The surface this nanobody covers on an antibiotic biosynthesis monooxygenase from Alphaproteobacteria consists of a helical face and the edge of a neighboring β-sheet. The binder's CDR2 loop lies mainly against the helices, while CDR3 pairs with an exposed strand.

Target sequence: MPFAITVDFELAEGAREEFLKLVKANAAASVRDEPGCSRFDVLTPRGVGGGGDRVFLYEIYDDRTAFEAHLRTPHFADFDSATRPLVRRKTVVEFDVSEGGAP

Starting binder sequence: QVQLVESGGGSVQAGGSLRLSCAASGNIDSIKTMGWFRQGPGKEREGVASIWTRYDLPYYTDSVKGRFTISQDNAKNTIYLQMNSLKPEDTAMYFCAGSNEIIGFVIREEDFDYWGRGTQVTVSS

The two are predicted to dock like this:
């Protein structure tokens, strides 16, 4: 069964533009270069109060081993290192996909 | 019902090394992040290093990066802190901590659920 990851980022003040640039590069590299990564969405909350300092990720991997491989990629290492001063809190939650929405 | 027990503290001269251990026991299946904090004389307790236990992914505060290494032995439910090139500024009570969440980057006291009693590290000039 597919393995899903959500990531909740709380950003440092003024970090949004630079963080979004970095996370979008990591998302693109993950889908492009990792056979085990089938989805990597970068989400920002809708509405006035929710969009400025929060970013959410929704990631789908073939299994946990594919996520482990993601964590060892150079594009993840670059992202992780570069975003450290931009983030006040990073929370990761793991999921099994019990039902997928395919067309 | 989680217990964290530190060991390996002591006195050492500047430039020396120490290795701390933290053994976890009890209902530890819920622990996803382990870490080390320290509190120096007259200072607030600060995060030193953390590790995502399932993924073996470490993080370090800037002041110890390159000198300290966090590691784990999953068979023994134990994490370690190898401290090299010790400085008098590293003198502190060192605490082991655990979290039920996968928490990265900034190692904040409020994100950790379980705490050891601490082990003293003293670095003389």

Residues are numbered sequentially along each chain, not by an antibody scheme. All structures and changes in binding described here are predicted, not measured. Each candidate is built on the baseline, the best design so far, and compared with it.

The first mutation is Tyr55Leu, and the predicted hold on the target becomes far looser. In the baseline, the binder's Tyr55 hydrogen-bonds to the target's Arg64 and Glu94 and rests against Phe67, Glu68 and Leu71. Leucine keeps hydrophobic character but lacks both ring and hydroxyl, which may be why no reliable complex emerges.

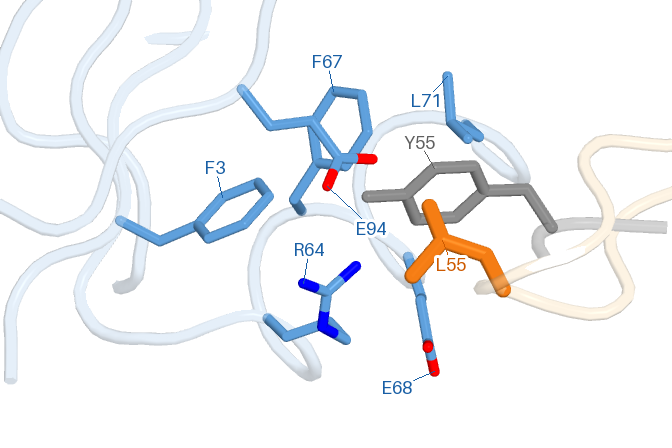
Tyr55Leu near the target's Arg64, Phe67 and Glu94, with the old side chain gray, the new one orange and target residues blue. The close-ups each come from a single predicted structure, whose polar contacts are dashed; the text goes by what most predictions agree on, which may be fewer bonds.

In the modelled complex, Tyr59Lys binds far less favorably than the baseline. This CDR2 tyrosine lies against the target's Asp80 and hydrogen-bonds to it. Lysine could in principle pair with the aspartate, but it may be repelled by the target's nearby Arg84 and Lys90, and the binder's placement becomes uncertain.

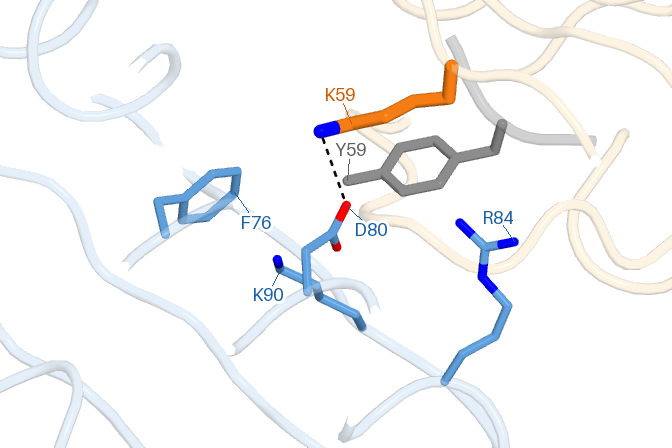
Tyr59Lys with the target's Asp80, Arg84 and Lys90.

Once Tyr55Trp is introduced, the predicted interaction weakens greatly, leaving no dependable pose. Tryptophan is aromatic but bulkier, and cannot reproduce the hydroxyl's bonding. Together with the leucine result, this suggests that the site between the target's Arg64 and Glu94 needs tyrosine's particular shape and polarity.

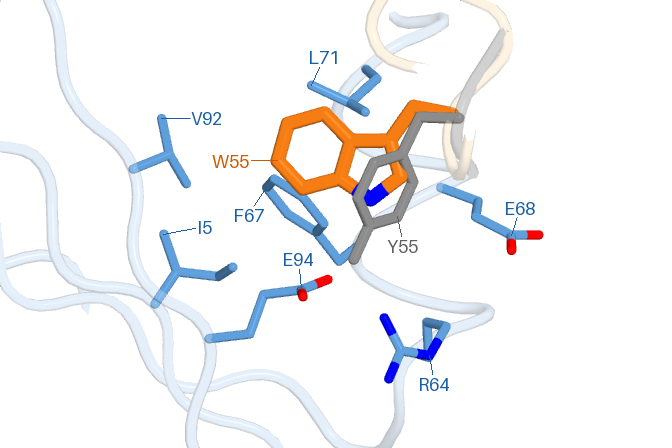
Tyr55Trp, overlaid on the baseline pose, among the target's Arg64, Phe67, Leu71 and Glu94.

Trp52Tyr brings a large loss of predicted affinity. The binder's Trp52, in CDR2, covers the target's Lys90 and Val92. A smaller, more polar ring probably covers these side chains less well, although the candidate yields no trustworthy structure to confirm it.

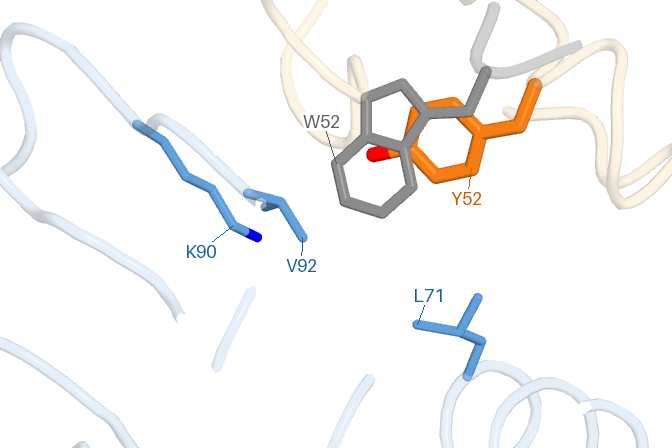
Trp52Tyr beside the target's Leu71, Lys90 and Val92.

The Tyr59Phe candidate is computed to engage the target far less strongly than the baseline does, and its position is unresolved. Only the hydroxyl is removed, so the result points to the hydrogen bond with the target's Asp80 as an important support for this design.

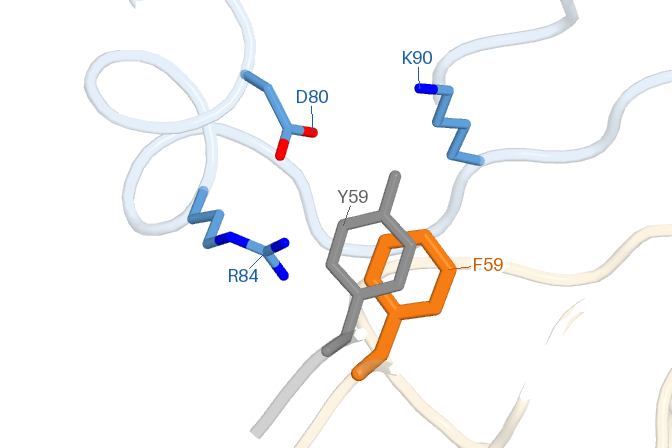
Tyr59Phe with the target's Asp80, Arg84 and Lys90.

The next candidate combines Arg54Tyr, Tyr59His and Ile103Met, and its predicted hold is far looser. The binder's Arg54 sits against the like-charged target Arg64, while Ile103 in CDR3 only grazes the target strand. Any relief from removing that charge may be outweighed by losing Tyr59, but without a credible pose the three effects cannot be separated.

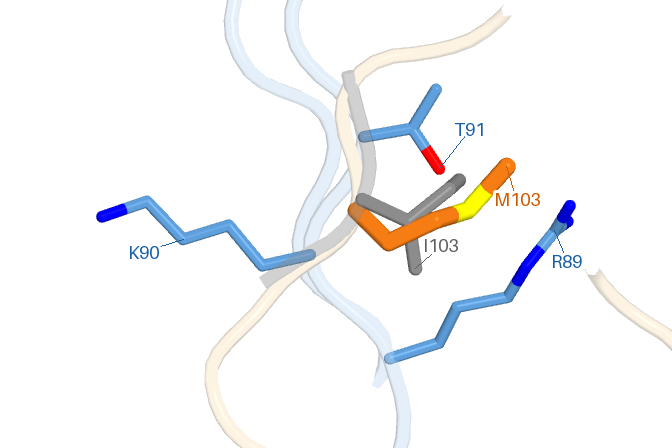
Ile103Met, overlaid on the baseline pose, near the target's Arg89, Lys90 and Thr91.

Modelling has Ile102Ser binding far less favorably, with no settled orientation. The binder's Ile102 pairs backbone to backbone with the target's Val92 and contacts both Val92 and Glu94. Serine retains the backbone groups, so the likely cost is the branched hydrophobic side chain, which favors strand structure and shields the pairing from water.

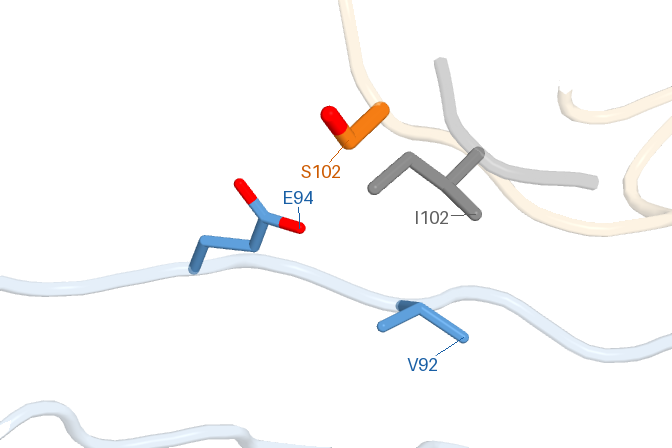
Ile102Ser next to the target's Val92 and Glu94.

With Ile103Gly, Phe105Leu and Val106Glu together, the predicted interaction weakens sharply and no convincing complex forms. In the baseline, CDR3's Phe105 nestles among the target's Asp80, Arg84, Val87 and Lys90, and Val106 leans on Arg88. A floppier loop, a lost ring or a new charge could each contribute.

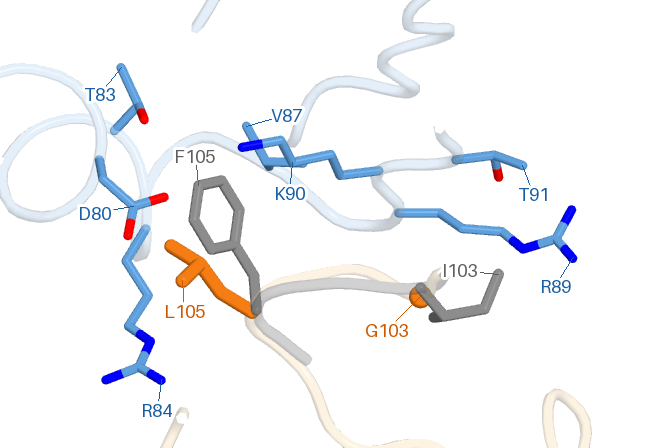
Phe105Leu and Ile103Gly, overlaid on the baseline pose, with the target's Asp80, Arg84, Val87 and Lys90.

Combining Tyr55Arg, Tyr59Leu and Gly104Arg causes a large predicted loss of affinity. Both tyrosines have already proved sensitive, and the binder's Gly104 makes a backbone hydrogen bond with the target's Lys90, where an arginine might crowd the strand. With the pose in doubt, no single mutation can be blamed.

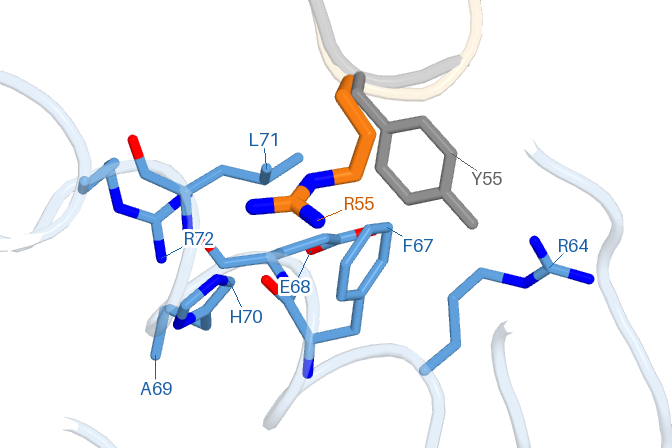
Tyr55Arg, overlaid on the baseline pose, near the target's Arg64, Glu68 and Leu71.

The Asp111Lys candidate is expected to engage the target far less strongly than the baseline. Asp111 in CDR3 forms a salt bridge with the target's Arg89, which also lies close to the binder's Arg108. Reversing the charge presumably turns attraction into repulsion, and the model no longer places the binder reliably.

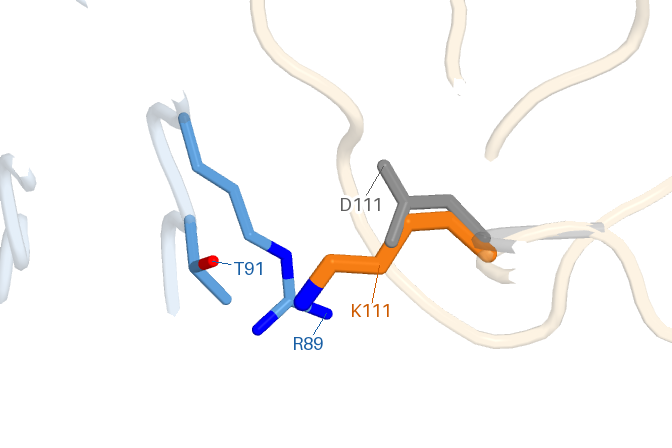
Asp111Lys, overlaid on the baseline pose, with the target's Arg89 and Thr91.

The mutation Phe105Tyr makes the predicted hold far tighter. The ring keeps its contacts with the target's Asp80, Arg84, Val87 and Lys90, and now also hydrogen-bonds to Asp80 and Thr83. The added hydroxyl appears to satisfy polar groups at the rim of the pocket without sacrificing packing. This candidate becomes the baseline.

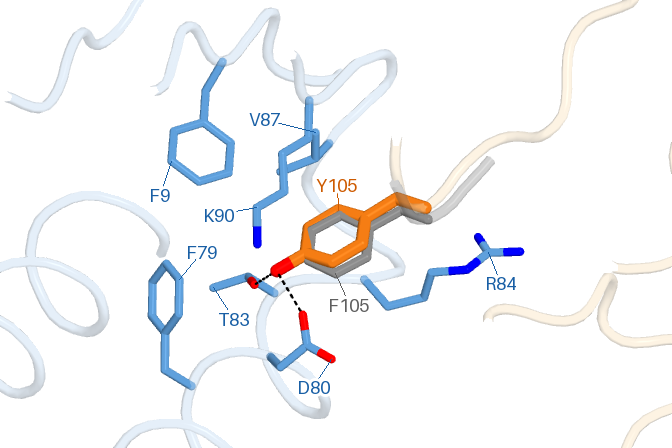
Phe105Tyr among the target's Asp80, Thr83, Arg84, Val87 and Lys90.

A candidate carrying Ile102Phe, Ile103Gly and Tyr105Phe binds far less favorably in the models. The reversion gives up the hydrogen bonds to the target's Asp80 and Thr83. Yet the starting design docks with Phe105 and this candidate has no clear pose, so extra bulk against the target's Val92 or lost packing on Thr91 probably adds to the damage.

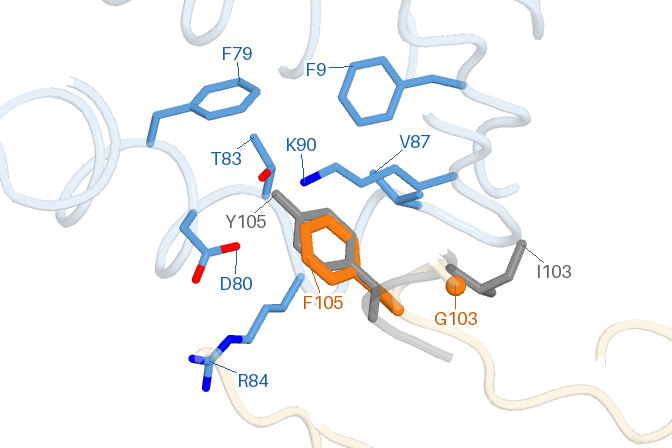
Tyr105Phe and Ile103Gly with the target's Asp80, Thr83, Val87 and Lys90.

Introducing Tyr105Lys greatly weakens the predicted interaction and leaves the docking uncertain. Lysine might reach the target's Asp80, but it replaces a broad ring with a flexible, positive chain between the target's Arg84 and Lys90, a likely mismatch in shape and charge.

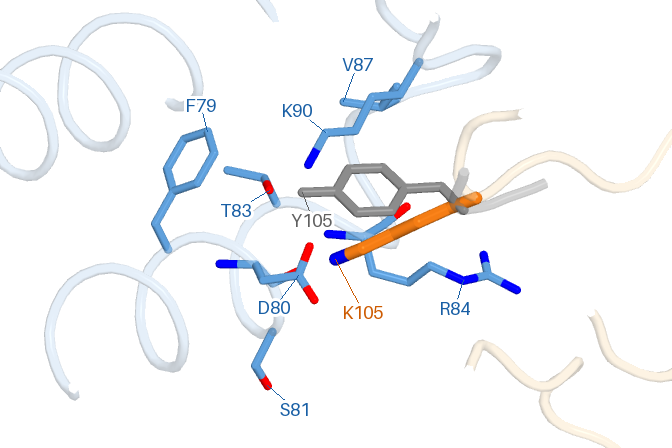
Tyr105Lys, overlaid on the baseline pose, near the target's Asp80, Arg84 and Lys90.

Leu57Tyr, Asn100Arg and Ile103Leu together give a gain in predicted affinity. In CDR2, Leu57 contacts only the target's Phe76, whereas Tyr57 also reaches Leu71 and hydrogen-bonds to Asp80. Binder position 100 makes no lasting contact either way, and Leu103 merely brushes the strand where isoleucine rested on Thr91. The binder's Trp52 also gains contact with the target's Leu71, and Tyr59 bonds to Lys90. Tyr57 is the most plausible contributor, though it is not tested alone. All three mutations enter the baseline.

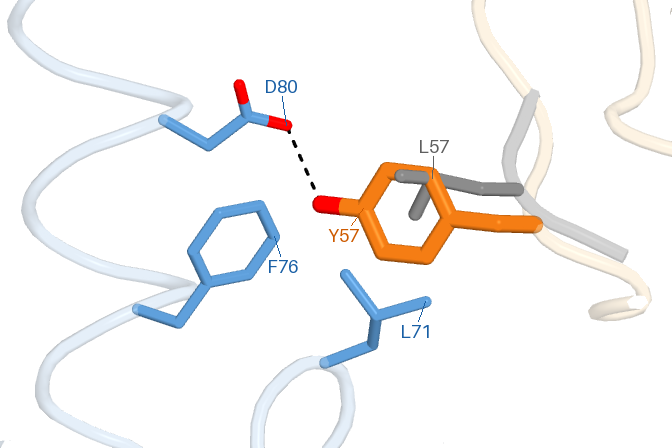
Leu57Tyr against the target's Leu71, Phe76 and Asp80.

The Phe112Tyr candidate is predicted to engage the target about as strongly as the baseline. Neither ring at this CDR3 position keeps contact with the target, so the hydroxyl apparently has no partner there. The mutation is not kept.

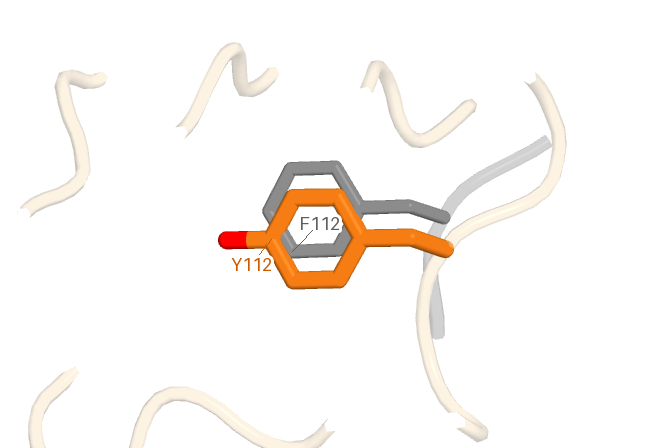
Phe112Tyr, with no target residue close enough to be drawn.

With Tyr59Asn, Tyr105Ser and Val106Ile, the predicted hold is looser. Asn59 and Ser105 only skim the target's Arg84, forfeiting the tyrosines' hydrogen bonds to Asp80, Thr83 and Lys90. Ile106 makes lighter contact with Arg88 than valine does, and the binder's Tyr60 loses its backbone bond to Arg84. The short polar side chains seem unable to span the gap, though the individual costs are unknown.

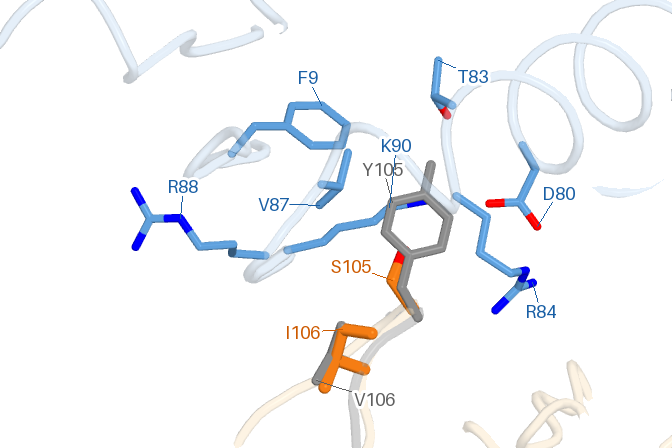
Tyr105Ser and Val106Ile with the target's Asp80, Thr83, Arg84 and Arg88.

In the modelled complex, the combination of Tyr57Arg, Glu101His and Tyr105Gly binds less favorably than the baseline. Arg57 forms a salt bridge with the target's Asp80 and bonds to the Leu71 backbone, while the binder's Val106 gains a backbone bond with Arg88. However, His101 loses the salt bridge to the target's Arg89, Gly105 vacates the pocket, Tyr59 leaves Asp80 and Trp52 leaves Leu71. These losses appear to outweigh the gains.

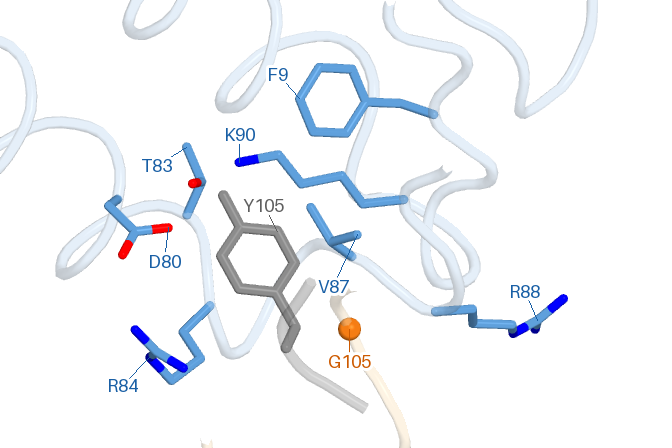
Tyr105Gly with the target's Phe9, Asp80, Thr83 and Val87.

The best design overall carries Leu57Tyr, Asn100Arg, Ile103Leu and Phe105Tyr. It is predicted to bind far better than the starting design, with a confidently modelled interface.

Final binder sequence: QVQLVESGGGSVQAGGSLRLSCAASGNIDSIKTMGWFRQGPGKEREGVASIWTRYDYPYYTDSVKGRFTISQDNAKNTIYLQMNSLKPEDTAMYFCAGSREILGYVIREEDFDYWGRGTQVTVSS

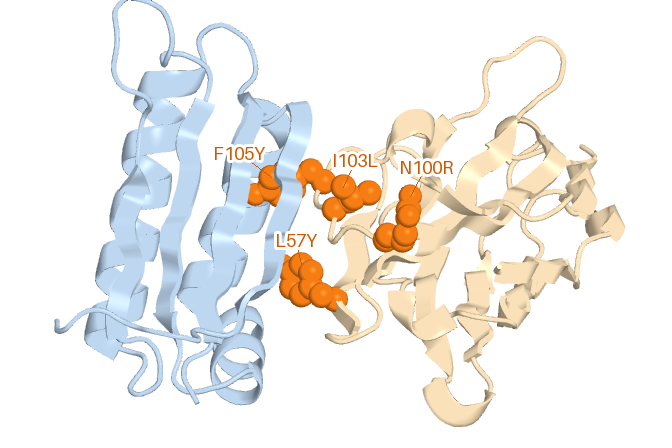
The final complex, with the target pale blue, the binder pale orange and the side chains that differ from the start as orange spheres.

Against this target, the predictions favor aromatic rings that pack and hydrogen-bond at once. Binder positions 59 and 105, and probably 57, suit tyrosines converging on the target's Asp80. Position 55 needs tyrosine between the target's Arg64 and Glu94, and position 52 prefers tryptophan over Val92. Along the target's strand, the models favor isoleucine at binder position 102, preserved backbone pairing through 102 and 104, and acidic partners for Arg89 at 111 and possibly 101. They disfavor lysine at 59, 105 or 111, as well as shrinking the interface aromatics or removing their hydroxyls. An added hydroxyl is predicted to help only where the target offers it a partner.